Biochemist: Which surface does this 73-residue minibinder cover on its target, a bacterial DUF7832 domain-containing protein?

The target sequence is: MKYDDASWHYSGDFPKDLPNEAGSTHIAMYAAWSALNGLASEYHTDECGAELAALRAREVTPREWFDRVSDGKLTDEDLSEAGNRFTAAYYVTNTQAGSLSDSYLEDYAGVFWAATSLYHVADTWTNFDAIAPIILKRYRWFTTRKSALRKFLGKWF

The starting binder is: DDDEEDALILALYRILKRIFQRIYTLIASSGDNSDDTIRILKFIRKILRMLNVMELRKQARHNKRKADDDDDD

Folding the sequences together gives this model.
Amino acid sequence: MKYDDASWHYSGDFPKDLPNEAGSTHIAMYAAWSALNGLASEYHTDECGAELAALRAREVTPREWFDRVSDGKLTDEDLSEAGNRFTAAYYVTNTQAGSLSDSYLEDYAGVFWAATSLYHVADTWTNFDAIAPIILKRYRWFTTRKSALRKFLGKWF
Amino acid sequence: DDDEEDALILALYRILKRIFQRIYTLIASSGDNSDDTIRILKFIRKILRMLNVMELRKQARHNKRKADDDDDD
């Protein structure tokens, strides 16, 4: 499953003042958060270990890392099983199971509301540090709520 | 035509966003710090957030469908 692709953003009518790489910034922030929080797949830990180490040391930006290791594409092959469950619930917005509030993109837009567009958000660790705590809060809620529901259903079904 | 409709909807989101960005700037630069002014600015921020989401989602969906149509048999 492909969750997002930078080419879906920079194809067609895209801001003329931005390079095509700006289409991947919002994706890269999410992917980098996932990799830095133990939700990356074995592709990243085993095949791309040096790249992941550089990201962890902040030697590259989230977008520099993401474009290099994933070519601007976020797929289920990038994430662990737990990462894919969270991403399906939080990143994919068709249904927000267990949430009455915002998806990832809505949280991203809430943080960067003043930007000219969401593609104009700069690829910086400062901006990563602005969005990352919100993603973490959503993940903690997701795991806590799912665990409590499983315990309840396990007792009765 | 879905492609023409998507282009018109994207243009509408962008026009509305520019209008609200300009209104935000004018009100914010007025020097008025009343509670009502603060509430109006917060409301405009919510509108801008919504328009940015709608624009990005429509942009991605429009081009994804186009790419799928070109590659699909």
């Amino acid at each position: 499953m492909k969750y997002d692709d930078a080419s879906w953003h920079y194809s067609g009518d895209f801001p003329k003042d931005l390079p095509n790489e700006a289409g991947s910034t919002h994706i890269a922030m999410y992917a980098a958060w996932s990799a830095l929080n133990g939700l990356a797949s074995e592709y990243h830990t085993d095949e791309c270990g040096a790249e992941l180490a550089a990201l962890r040391a902040r030697e590259v930006t989230p977008r520099e890392w993401f474009d290099r290791v994933s070519d601007g594409k976020l797929t289920d092959e990038d994430l662990s099983e737990a990462g894919n469950r969270f991403t399906a619930a939080y990143y994919v917005t068709n249904t927000q199971a267990g949430s009455l509030s915002d998806s990832y993109l809505e949280d991203y837009a809430g943080v960067f509301w003043a930007a000219t567009s969401l593609y104009h958000v700069a690829d910086t660790w400062t901006n990563f540090d602005a969005i990352a705590p919100i993603i973490l809060k959503r993940y903690r809620w997701f795991t806590t709520r799912k665990s409590a529901l499983r315990k309840f259903l396990g007792k009765w079904f | 035509d879905d492609d023409e409709e998507d282009a018109l909807i994207l243009a509408l989101y962008r026009i509305l966003k520019r209008i609200f960005q300009r209104i935000y700037t004018l009100i914010a630069s007025s020097g008025d710090n009343s509670d009502d002014t603060i509430r109006i600015l917060k409301f405009i921020r919510k509108i801008l957030r919504m328009l940015n989401v709608m624009e990005l989602r429509k942009q991605a969906r429009h081009n994804k469908r186009k790419a799928d149509d070109d590659d699909d048999d």

Structural biologist: It covers a patch of helices and loops, including target W8 to D13 and L105 to Y119, using two helices and the loop that follows them. All structures and binding effects here are computed and would need confirming by experiment.

Biochemist: Does the variant with binder mutations N52H and R57K tend to improve or spoil binding?

Structural biologist: It is predicted to improve it, and becomes the running best. In the second helix, N52 only rests on target L118, whereas H52 hydrogen-bonds to the backbone of W113 and A115 and lies against W113, S117 and L118. Binder L48 also gains contact with W113. K57 keeps target L105 but gives up arginine's other contacts, including a salt bridge to E106. The histidine ring, able to both pack and hydrogen-bond, is the likelier source of the gain.

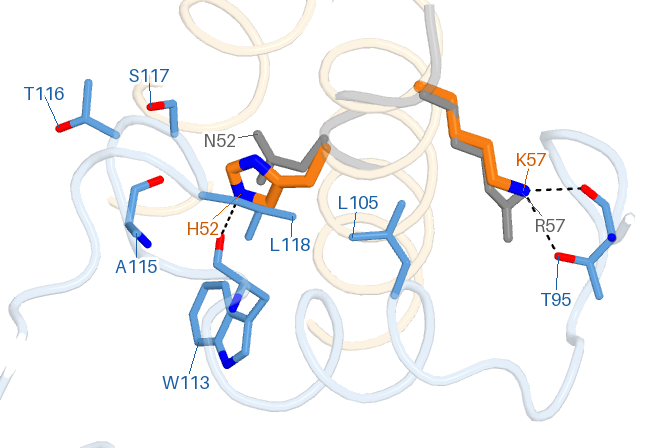
N52H and R57K near target L105, W113, A115 and L118, with old side chains gray, new ones orange and target residues blue. Throughout, dashed lines are the polar contacts of just the one model drawn; the description keeps to bonds found in a majority of the models.

Biochemist: Do M54L and A60V make this a better binder?

Structural biologist: No, it is predicted to be about the same, so neither is kept. Position 54 has no steady target contact either way. In the loop, V60 sits more fully against target W8 and H9 than alanine does, but binder L56 loses H26 and Q59 stops packing against H9, perhaps cancelling the gain.

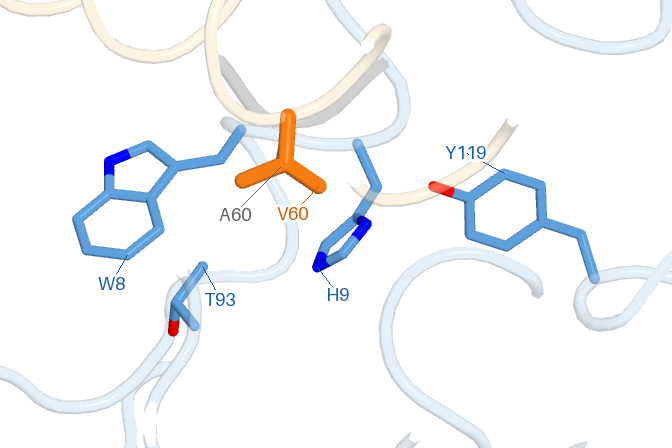
A60V beside target W8, H9, T93 and Y119.

Biochemist: What happens to binding in the K57S, Q59W, N63W variant?

Structural biologist: It likely falls sharply. The short S57 hardly reaches target L105. W59 loses glutamine's contact with Y119 and its hydrogen bond to the D13 backbone, while W63 loses one to the H9 backbone. Both tryptophans touch G12, but that apparently cannot make up for the losses.

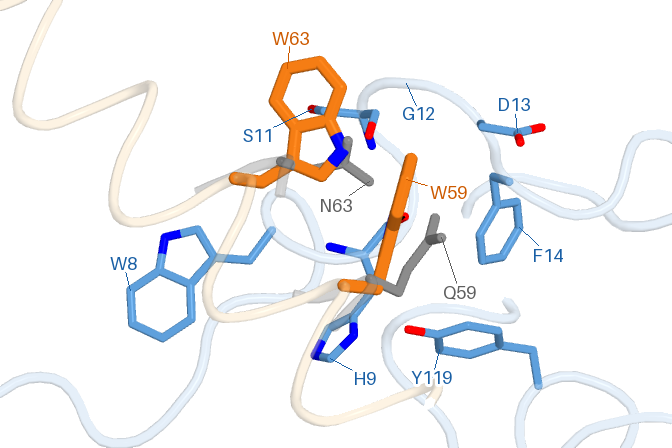
Q59W and N63W near target W8, H9, G12, D13 and Y119.

Biochemist: Is combining Q21N, R49Y and K64Y harmful or helpful?

Structural biologist: Very harmful, apparently: the prediction no longer places the binder with confidence. In the running best, Q21 in the first helix hydrogen-bonds to the backbone of target A115 and T116, R49 lies over A109 and G110, and K64 touches W8. A stiff ring may fit position 49 poorly, but no mutation can be singled out.

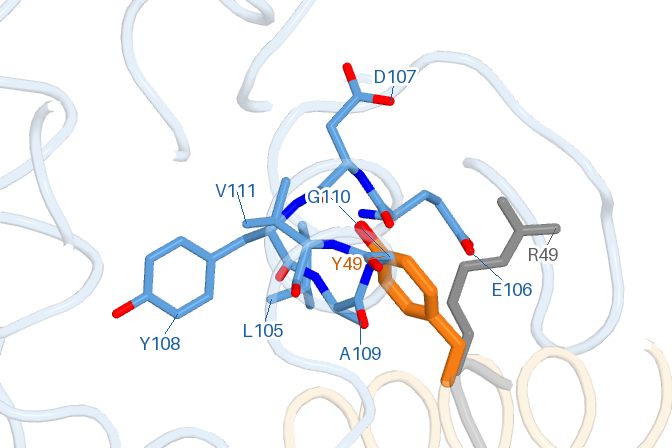
R49Y, laid onto the earlier design's pose, near target E106, A109 and G110.

Biochemist: Do R14H, M54Y and E55Q weaken or strengthen binding?

Structural biologist: They weaken it, in the prediction. R14 in the first helix offers target D13 a salt bridge and a backbone hydrogen bond. The shorter, mostly neutral H14 manages only a hydrogen bond, which may explain the decline. Q55 gains contact with target Y119, binder L56 loses H9, and Y54 has no steady partner.

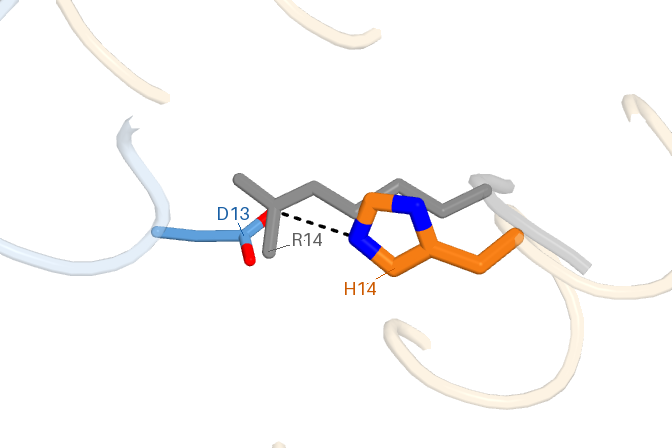
R14H beside target D13.

Biochemist: What do K17I, V53L and M54A do to affinity?

Structural biologist: They lower the predicted affinity. I17 cannot make lysine's hydrogen bond to the target T116 backbone. L53 touches L105 and E106 just as valine does, yet binder K57 loses L105, perhaps displaced by the larger neighbor. Position 54 still has no steady target contact.

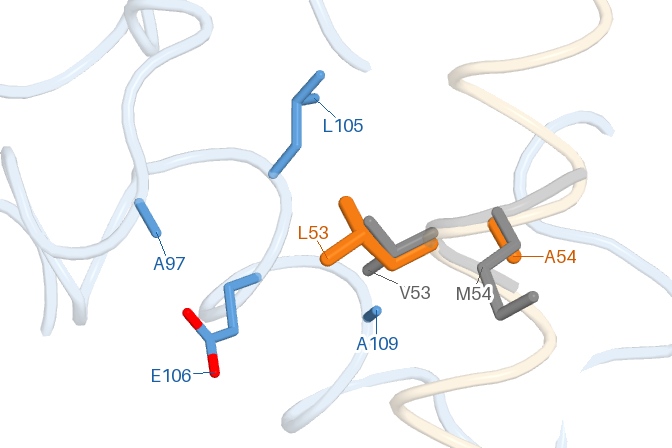
V53L and M54A with target A97, L105, E106 and A109.

Biochemist: Does the R14Y, Y24N, L56K variant tend to improve or spoil binding?

Structural biologist: It is predicted to spoil it badly, leaving no reliable binding pose. The mutations remove the arginine that pairs with target D13, the tyrosine against W113, and the leucine nestled among H9, H26, L105, L118 and Y119. Burying a lysine's charge in that largely nonpolar pocket is probably costly, though all three may contribute.

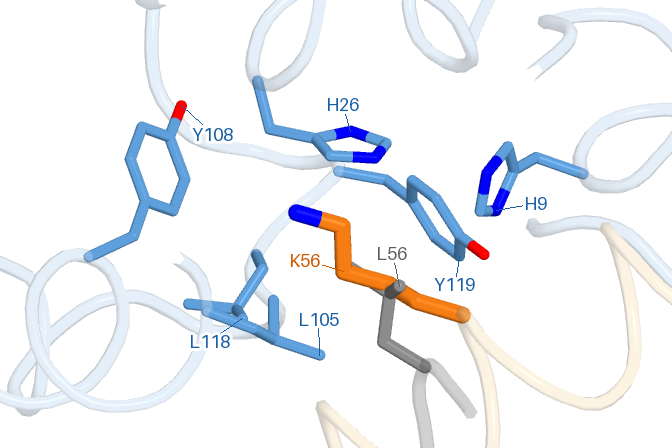
L56K, laid onto the earlier design's pose, among target H9, H26, L105, L118 and Y119.

Biochemist: Do V53N, Q59H and D68L make a better binder?

Structural biologist: No, a worse one by prediction. N53 keeps valine's partners but sets a polar amide against the greasy target L105. H59 gains F14 and moves a backbone hydrogen bond from D13 to S11, while binder L56 loses H26. In the loop, L68 lacks even aspartate's faint touch on W8. The contacts leave the cause unclear.

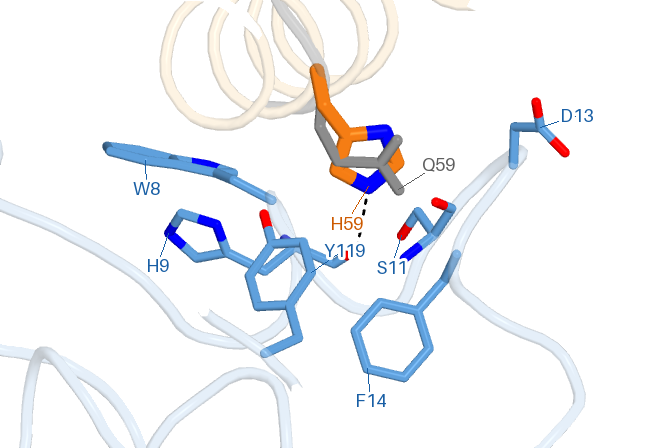
Q59H near target H9, S11, D13, F14 and Y119.

Biochemist: What happens to binding with Q21L, T25A and L56M?

Structural biologist: It likely goes up, and this variant becomes the running best. L21 trades glutamine's backbone hydrogen bonds for nonpolar contact with target A114. M56 touches the same pocket residues as leucine, though its flexible chain may fit them more comfortably. Position 25 has no steady target contact before or after. The credit cannot be divided.

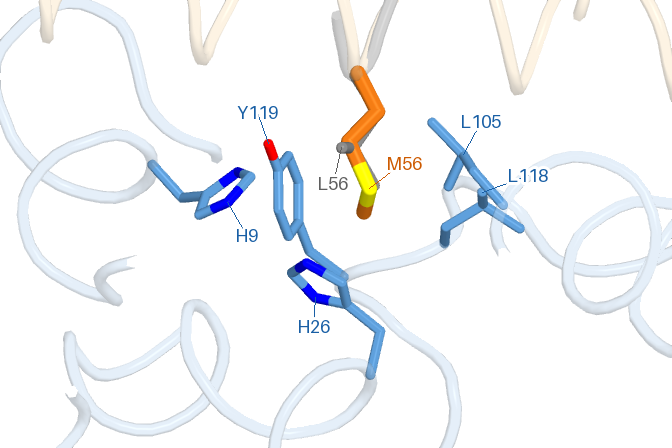
L56M among target H9, H26, L105, L118 and Y119.

Biochemist: Are E5R, K17I and Q59V harmful or helpful together?

Structural biologist: Helpful, the prediction suggests, so all three join the running best. V59 gives up glutamine's backbone hydrogen bonds but nestles against target H9, D13, F14 and Y119, a largely aromatic site that plausibly suits a small hydrophobe. Binder R61 and H62 now engage W8, and L10 meets D13, although R14 loses its salt bridge. R5 has no steady partner, and I17 only grazes A115 and T116. K17I also appears in a poorer variant, so its own effect is unsettled.

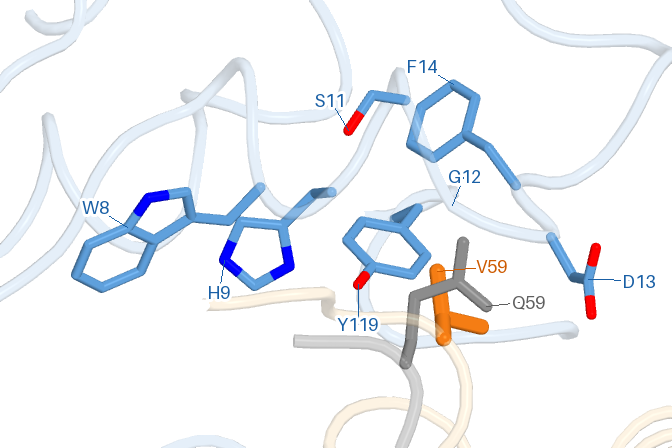
Q59V near target H9, D13, F14 and Y119.

Biochemist: Do D2E and L48N weaken or strengthen binding?

Structural biologist: They greatly weaken predicted binding. Position 2 has no steady target contact. In the second helix, L48 rests on target W113, whereas N48 hydrogen-bonds to its backbone, and the binder shifts. Despite new contacts from binder K58 and N63, the first helix lets go in places: L10 and R14 lose D13, and L21 loses A114.

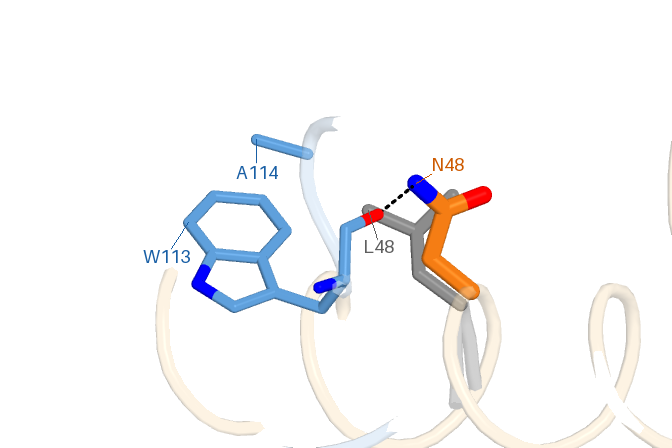
L48N beside target W113 and A114.

Biochemist: What do R14M, E55Q and R61L do to affinity?

Structural biologist: They lower it, as modelled. M14 loses the hydrogen bond to the target D13 backbone. L61 loses both a salt bridge to D13 and a backbone-to-backbone bond with W8, and binder H62 also leaves W8. Q55 merely brushes the target. Removing both arginines from around the acidic D13 is a plausible cause.

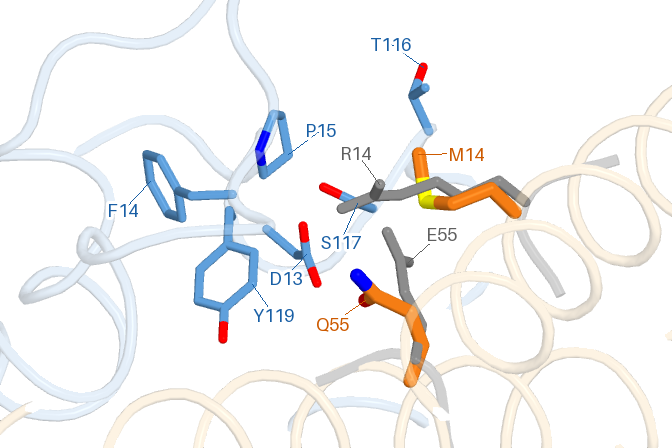
R14M and E55Q near target D13, T116, S117 and Y119.

Biochemist: Do L10F, L21N and K64H tend to improve or spoil binding?

Structural biologist: They are expected to spoil it severely. F10 extends leucine's contact with target D13 to F14 and P15, but H64 leaves W8, and binder R61 loses its backbone bond there. N21 still touches A114, now with a polar group. Both variants carrying N21 fare very poorly, which suggests a bad match without isolating it.

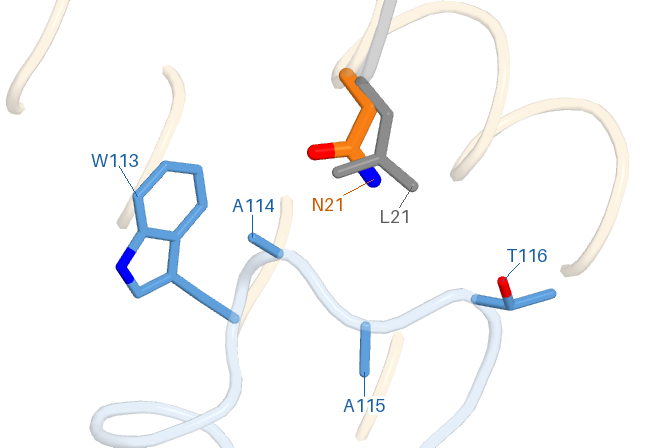
L21N near target W113, A114, A115 and T116.

Biochemist: Do R45N, R49Y and H52W make a better binder?

Structural biologist: No, a far worse one in the prediction, with no trustworthy pose. R45 and H52 normally flank target W113, and R49 covers A109 and G110. Tryptophan may be too large for histidine's place along the target backbone. Both variants with R49Y lack a dependable pose, though each carries other mutations.

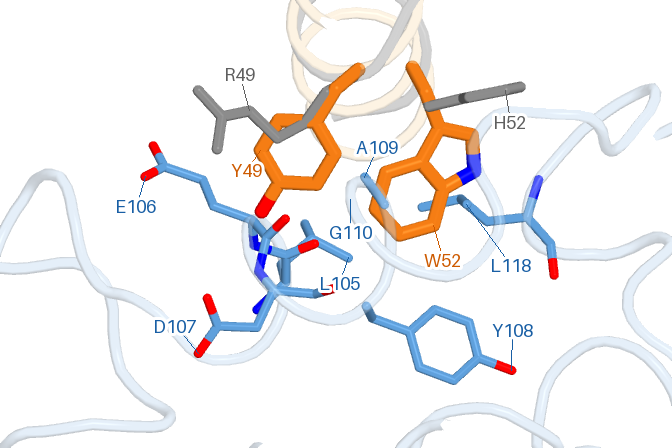
H52W and R49Y, laid onto the earlier design's pose, near target A109, G110 and L118.

Biochemist: What happens to binding in the L26A, L48N variant?

Structural biologist: It likely drops steeply. Binder position 26 has no steady target contact either way. N48 bonds to the target W113 backbone and this time also lies against that residue, yet the same first-helix contacts with D13 and A114 disappear. Simply touching W113 seems insufficient.

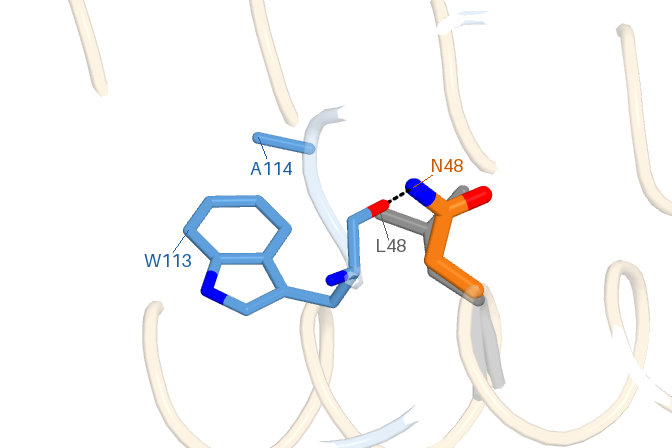
L48N with target W113 and A114.

Biochemist: Is pairing I38K with L48N harmful or helpful?

Structural biologist: Very harmful, by the prediction. Neither I38 nor K38 holds a target contact, and N48 repeats its W113 contacts and the first-helix losses. Three different partner mutations, all out of contact with the target, give the same result, which points strongly to L48N. Leucine's nonpolar fit against the tryptophan probably helps seat both helices.

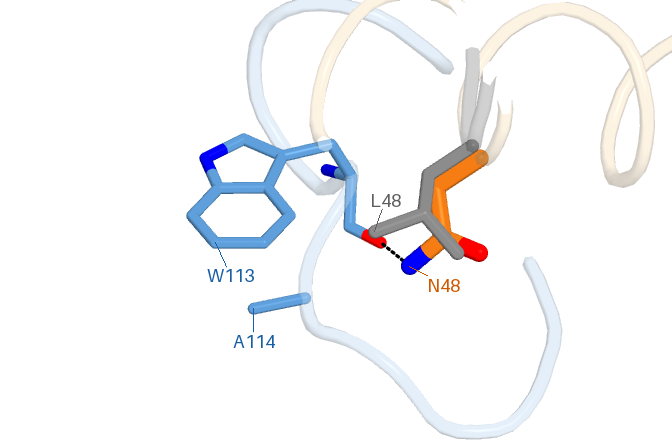
L48N next to target W113 and A114.

Biochemist: Do R49K, M56H and A60E weaken or strengthen binding?

Structural biologist: They weaken it greatly, as computed. K49 keeps target A109 and G110 and adds E106. H56 keeps methionine's partners and hydrogen-bonds to H26, but puts a polar ring into the pocket. E60, replacing a barely engaged alanine, brings negative charge close to target D4, and binder R61 and H62 lose their hold on W8. Repulsion and buried polarity may both contribute.

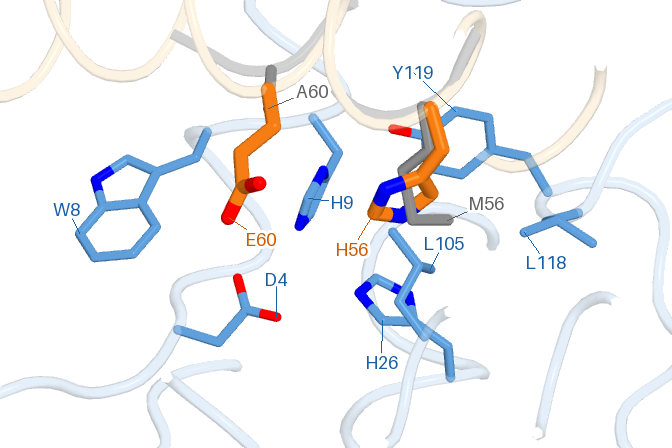
M56H and A60E near target D4, W8, H9, H26 and L118.

Biochemist: Which design is best overall, and what does this target want from a binder?

Structural biologist: The best carries E5R, K17I, Q21L, T25A, N52H, L56M, R57K and Q59V. It is predicted to be far better than the start, with a confidently modelled interface.

Its sequence is: DDDERDALILALYRILIRIFLRIYALIASSGDNSDDTIRILKFIRKILRMLHVMEMKKVARHNKRKADDDDDD

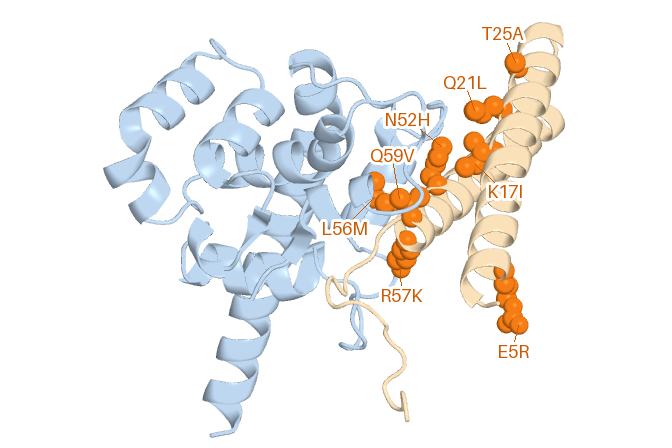
The final complex, with the target pale blue, the binder pale orange and side chains that differ from the start as orange spheres.

Structural biologist: The predictions favor surrounding target W113 with binder Y24, R45, L48 and H52. The evidence is clearest for leucine at 48, while histidine at 52 combines packing with backbone hydrogen bonds. They also favor nonpolar side chains along the interface: L21 on target A114, V53 on L105, M56 in the pocket lined by L118 and Y119, and V59 against H9 and F14. Arginines at binder 14 and 61 suit target D13, R49 covers A109 and G110, and the loop holds W8.

Above all, the predictions argue against asparagine at binder 48. More tentatively, since those mutations come in groups, they disfavor asparagine at 21, polar or charged residues at 56, bulky rings at 49, 52 and 59, losing the arginine at 14, and an acid at 60 near target D4.